Our target is a CsbD family protein from Actinomycetota: MGFTDKAKELANKTADAAQKGAKDARDKGEKLMLQRKLNASAEELGHVVYRQHEGMTGLDDEVNRLVAEMKALQAEIDAIPV

We start from this nanobody: DVQLVESGGGLVQPGGSLRLSCAYSGSISSIRSVDWYRQAPGKERELVAGITFKNDPGADSTNYADSVKGRFTISRDSAKNTVYLQMNSLKPEDTAVYYCNAYVRESNGLRHYWGQGTQVTVSS

The two are predicted to dock like this:
Amino acid sequence: MGFTDKAKELANKTADAAQKGAKDARDKGEKLMLQRKLNASAEELGHVVYRQHEGMTGLDDEVNRLVAEMKALQAEIDAIPV
Amino acid sequence: DVQLVESGGGLVQPGGSLRLSCAYSGSISSIRSVDWYRQAPGKERELVAGITFKNDPGADSTNYADSVKGRFTISRDSAKNTVYLQMNSLKPEDTAVYYCNAYVRESNGLRHYWGQGTQVTVSS
Repeated sequence: MGFTDKAKELANKTADAAQKGAKDARDKGEKLMLQRKLNASAEELGHVVYRQHEGMTGLDDEVNRLVAEMKALQAEIDAIPV
Repeated sequence: DVQLVESGGGLVQPGGSLRLSCAYSGSISSIRSVDWYRQAPGKERELVAGITFKNDPGADSTNYADSVKGRFTISRDSAKNTVYLQMNSLKPEDTAVYYCNAYVRESNGLRHYWGQGTQVTVSS
């Protein structure tokens, strides 16, 4: 392998590493956004349960909706490779 | 810190309407929800209505006690930093001091802030 061939190989490996780093950064950003949405849903669920204990009725559908939302968000988070 | 000031209470005849206001100030971006409670003489304080703040105010979530569903409406005007309780078809059993309560996210957890209350009297 001549000098020029080694230089081309190094340049290709450098470009591949840069592309992977950019994808990882985008994935980390998306994961963080989803985690924040999950945390907000959990906080809302806590308020709904608190209202149930304060005597408000008819909240079972709201609890079920929030639990389903949290499960969906967790699945999206788990699907991101980083 | 969050401060709450209730207003709009008064004397009204059965079947009448009244709108309560809960003006909030201070660390308003940390408010997660606002609830209305009421306490009649000799009774325990009870939760009446709640609103959960969303980033889009049109998406706010609302919940009501069964005793007031269809008669009371909770809403928010974020431009005025105010939560309202519209009370329609008022009954004598709605007579109470009404309090607003804010649930505020602080660095170490949620905290509760209370207003001083406003009297609602439904009587002939």

The site is a mostly helical surface of the target, with acidic Glu43, Glu44 and Glu62, the ring of His47, basic Arg51, and a loop from Gly55 to Gly58. Numbering runs sequentially along each chain rather than by an antibody scheme. Every structure and binding change here is a computed prediction, and nothing is measured. We compare each mutant with the best design so far, the reference.

We begin with L110H in the binder's CDR3, where leucine grazes target Glu43. Predicted affinity falls relative to the reference. The mutant has no reliable pose, so contacts cannot tell us why.

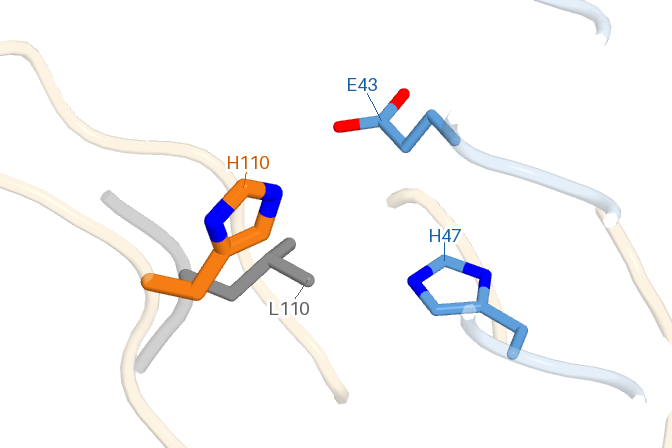
L110H is overlaid on the reference pose, with the old side chain gray, the new one orange, and target Glu43 and His47 blue. Each close-up shows one of several predicted models, with close polar atoms joined by dashes; a bond that most other predictions lack is treated as absent in the text.

Next is R105E, also in CDR3, replacing an arginine that just brushes target Glu43. With it installed, we expect a better binder, and it becomes the reference. The glutamate makes no lasting contact. Elsewhere, binder Thr52 settles against target His47, and binder Ser61 trades a hydrogen bond to target Glu62 for packing against Glu44. The benefit may be indirect.

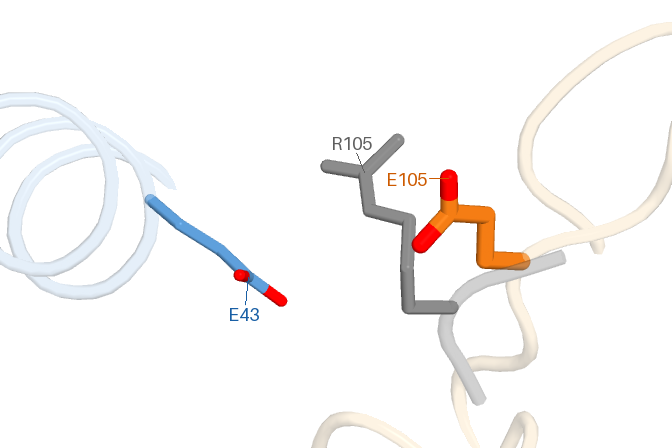
R105E is shown beside target Glu43.

Its neighbor Glu106 has no stable partner on the target, and we try E106R. This is likely a setback. No dependable pose emerges, and the cause stays open.

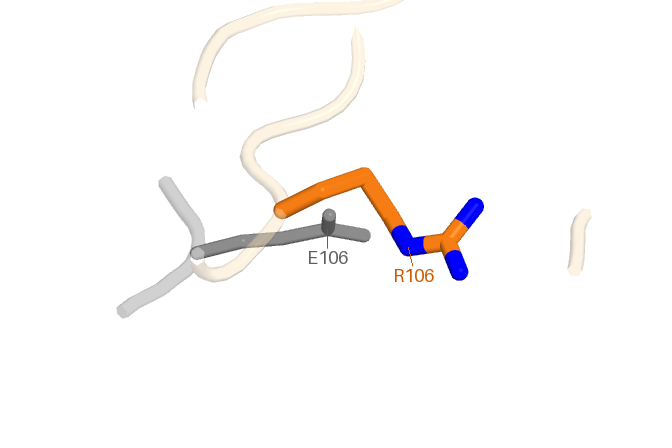
E106R is shown with no target residue close enough to draw.

Now we combine R32Y and S33T in CDR1 with L110H. In the reference, Arg32 forms a salt bridge with target Glu43, Ser33 touches and hydrogen-bonds to target His47, and Leu110 has no persistent contact. Predicted affinity rises sharply, and all three mutations join R105E in the new reference.

The binder shifts its pose. Tyr32 lies against target Glu44, His47 and Val48 and hydrogen-bonds to Glu62. Thr33 keeps the bond to target His47 and leans on Arg51. His110 rests on target Ala40, Glu43 and Glu44, hydrogen-bonding to both glutamates. Binder Lys54 gains a salt bridge to target Glu62, while binder Tyr37 and Ile51 lose their hydrogen bonds. Rings with polar groups plausibly suit this surface because they can both pack and bond to carboxylates. We cannot credit any single mutation from this comparison, and since L110H alone was unfavorable, His110 probably depends on its new context.

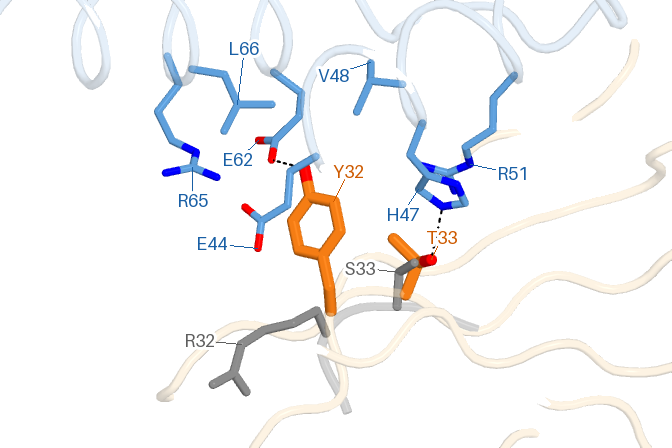
R32Y and S33T are shown with the old binder overlaid on the new pose, near target Glu44, His47, Val48, Arg51 and Glu62.

Consider Y32K, Y103S and G109L together. Both binder tyrosines rest on target His47, Tyr32 also reaches target Glu44, Val48 and Glu62, and Gly109 in CDR3 skims target Glu43. With these installed, the binder should prove far weaker. The pose moves, Lys32 only grazes target Glu43 and His47, and neither Ser103 nor Leu109 holds a contact. Losing the aromatic rings is a plausible cause, though we cannot separate the mutations.

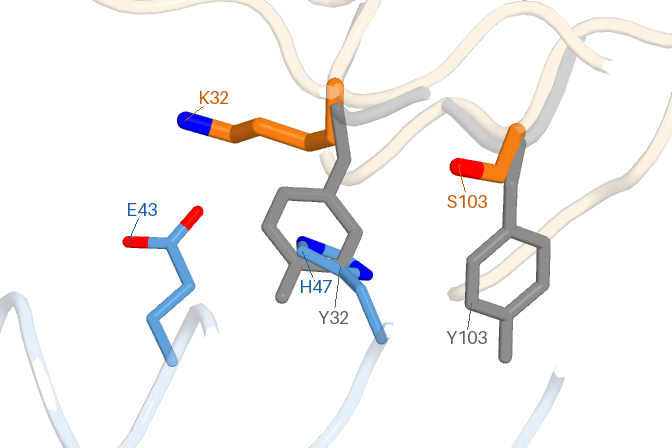
Y32K and Y103S are shown near target Glu43 and His47, with the old binder overlaid on the new pose.

D35R changes the CDR1 aspartate that forms a salt bridge with target Arg51. It is likely a major setback. The mutant cannot be placed with confidence, presumably because a positive charge now faces another positive charge.

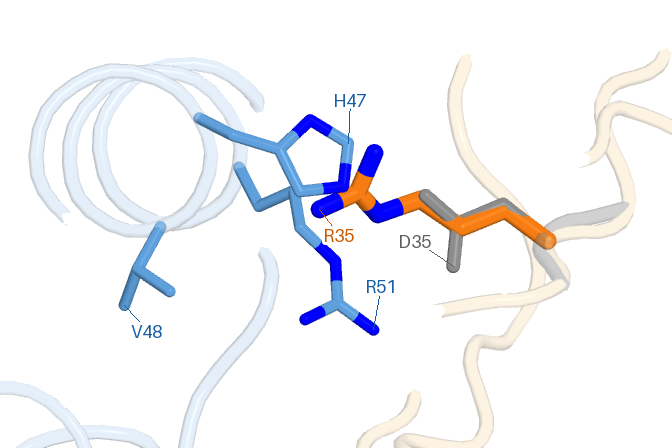
D35R is overlaid on the reference pose beside target His47, Val48 and Arg51.

Y103R replaces the CDR3 tyrosine lying against target His47. Computed affinity drops steeply, and there is no trustworthy pose. Serine here also belonged to a much poorer mutant, so I suspect the histidine favors an aromatic partner.

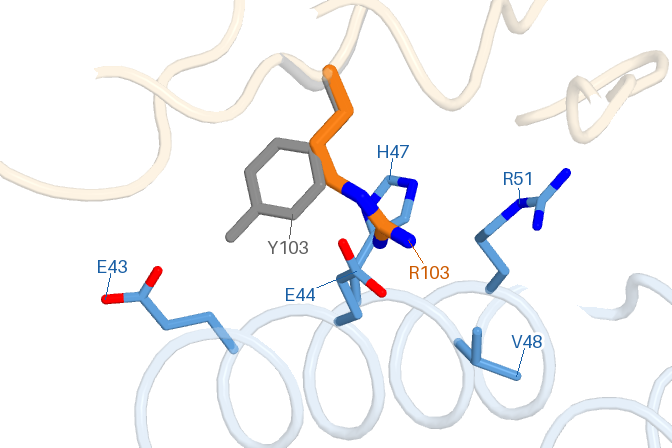
Y103R is overlaid on the reference pose among target Glu43, Glu44, His47, Val48 and Arg51.

Now take D35W, N108W and H110K. Asp35 pairs with target Arg51, Asn108 in CDR3 has no regular partner, and His110 engages target Ala40, Glu43 and Glu44. With these in place, we expect a far inferior binder. Its pose is uncertain. Losing the salt bridge or the histidine's fit could explain this, as could the added bulk.

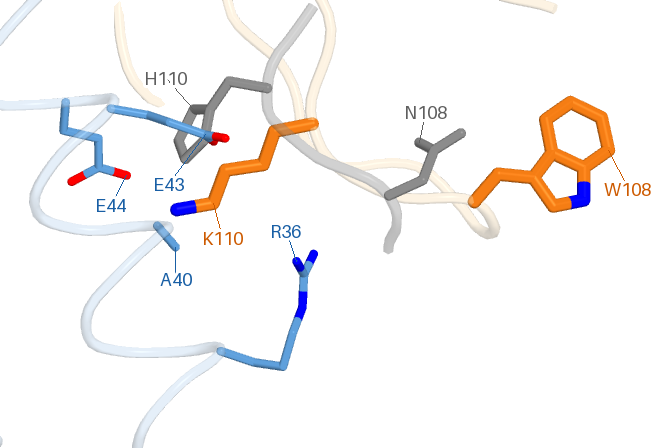
H110K and N108W are overlaid on the reference pose near target Arg36, Ala40, Glu43 and Glu44.

Y32N changes only the tyrosine that spans target Glu44, His47, Val48 and Glu62. This is likely a large step backward. Asn32 just hydrogen-bonds to target Glu44, while binder Thr33 loses its bond to target His47 and binder His110 lets go of target Glu44. The ring apparently supplies reach and packing that also steady other contacts.

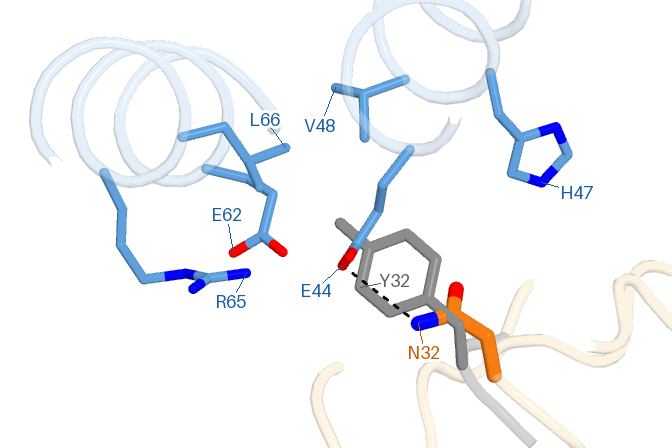
Y32N is shown with target Glu44, His47, Val48 and Glu62.

Our next mutant carries D35N, I51K and G109W. Binder Asp35 makes its salt bridge to target Arg51, binder Ile51 in CDR2 brushes that same arginine, and Gly109 skims target Glu43. Modelled affinity falls far below the reference, with no convincing pose. Neutralizing the aspartate is one candidate, but the new lysine or tryptophan could also be responsible.

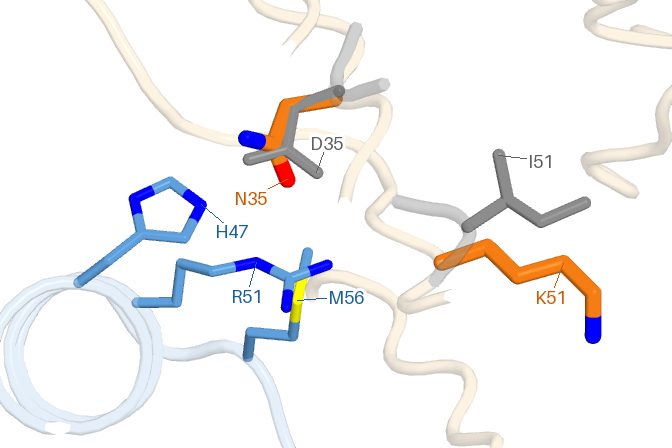
D35N and I51K are overlaid on the reference pose near target His47, Arg51 and Met56.

S107N alters a CDR3 serine with no sustained target contact. With it installed, the binder should be about equivalent, and we keep the reference. Asparagine finds no partner either, which probably explains the indifference.

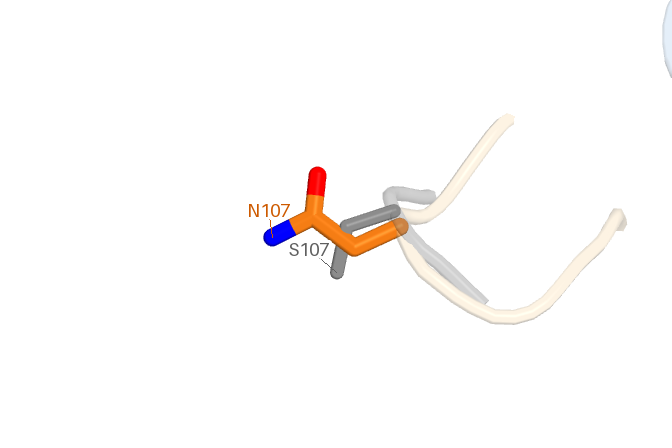
S107N is shown with no target residue within drawing range.

T33S restores the starting residue where threonine hydrogen-bonds to target His47 and leans on Arg51. It is likely a setback. Serine keeps the bond but loses the packing. Binder Asp35 and Thr52 gain hydrogen bonds, while binder Tyr64 loses its backbone bond to target Thr57. This reversal isolates one of our earlier mutations and suggests that threonine's methyl group contributes.

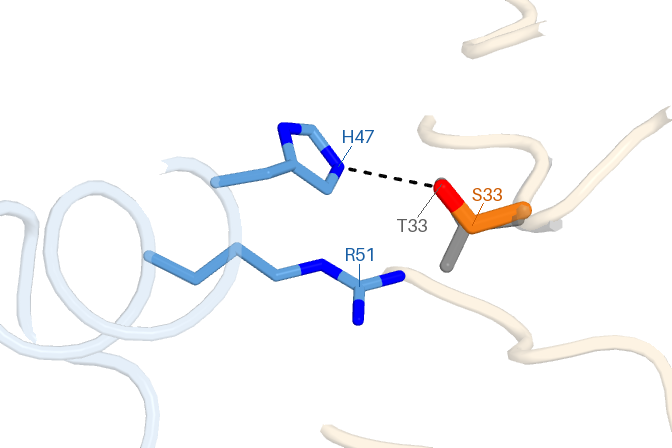
T33S is shown beside target His47 and Arg51.

G50K puts lysine in CDR2, where glycine lightly touches target Arg51 and Met56. Predicted affinity decreases greatly. We get no reliable pose; a long, positive side chain may both crowd the interface and repel the arginine.

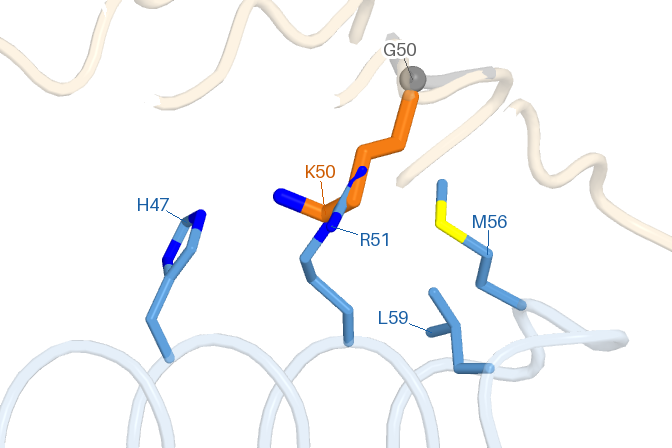
G50K is overlaid on the reference pose with target His47, Arg51, Met56 and Leu59.

S107D puts a negative charge on the unengaged serine position in CDR3. With it installed, we expect much the same binding, and the reference stands. Aspartate also stays free of the target, so this position seems tolerant of small polar residues.

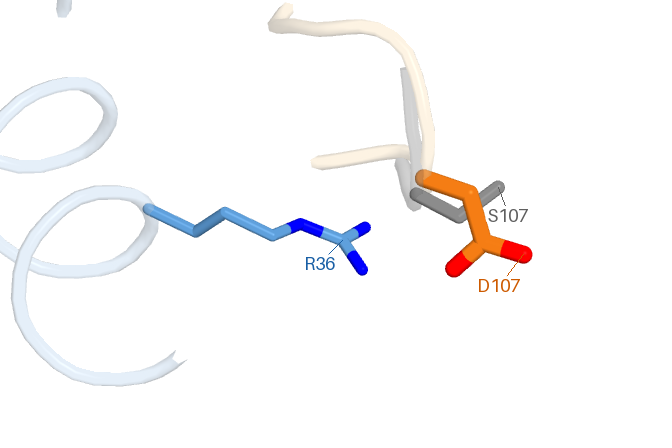
S107D is shown with target Arg36.

T52R replaces a CDR2 threonine in glancing contact with target Arg51 and Glu62. It is likely a severe setback, and the pose is unresolved. Despite the nearby glutamate, arginine may be too large here, or too close to the target's Arg51 and Arg65.

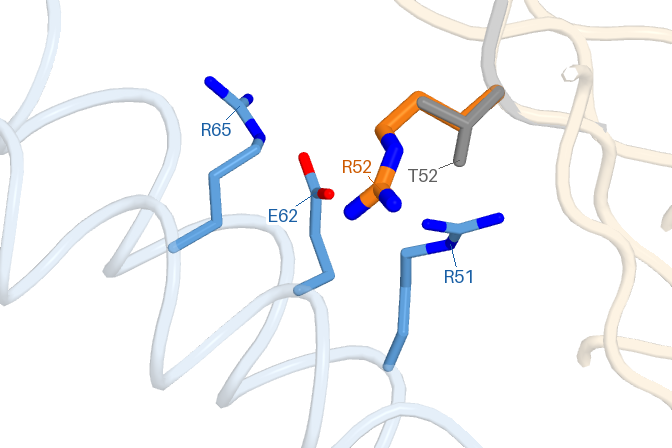
T52R is overlaid on the reference pose near target Arg51, Glu62 and Arg65.

G109D changes the CDR3 glycine that skims target Glu43. Computed affinity is far lower than the reference's. Asp109 finds no stable partner. Binder Arg111 gains a salt bridge to target Glu43, but His110 loses its hydrogen bonds to that residue and its packing on target Ala40. Glycine may allow the loop shape that seats His110, which also fits the poor mutants carrying leucine or tryptophan here.

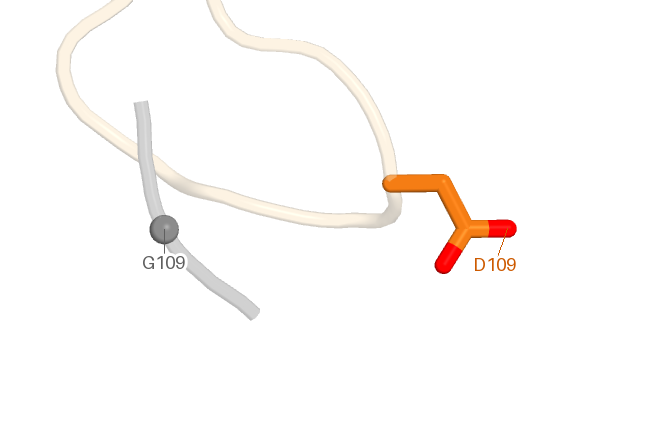
G109D is shown with the old binder overlaid on the new pose and no target residue close enough to draw.

Our best design therefore carries R32Y, S33T, R105E and L110H. Its interface is confidently modelled, and it is predicted to bind far better than the start: DVQLVESGGGLVQPGGSLRLSCAYSGSISSIYTVDWYRQAPGKERELVAGITFKNDPGADSTNYADSVKGRFTISRDSAKNTVYLQMNSLKPEDTAVYYCNAYVEESNGHRHYWGQGTQVTVSS

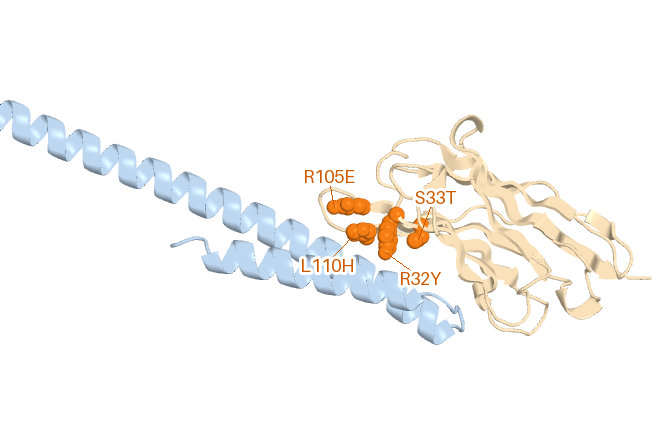
The final complex shows the target in pale blue and the binder in pale orange, with mutated side chains as orange spheres.

So what does this target want? The predictions favor rings that both pack and hydrogen-bond: binder Tyr32 reaching across target Glu44, His47 and Val48 to Glu62, and, in its company, binder His110 against target Ala40, Glu43 and Glu44. They favor aromatic Tyr103 on target His47, Thr33 between target His47 and Arg51, and acidic Asp35 opposite that arginine. The framework takes part too, with binder Leu47 and Asn63 against target Met56, and binder Asn63, Tyr64 and Lys69 bonding to target Thr57. Binder Glu105 is preferred to arginine despite lying near target Glu44, for reasons the contacts leave unclear.

The predictions also favor keeping glycine at binder positions 50 and 109, while position 107 accepts small polar substitutes. They argue against removing the aromatic rings, and against long positive side chains at binder positions 35, 50, 52 and 103. The site has many glutamates, but these positions sit around the target's His47 and Arg51, and that local chemistry appears to be what counts.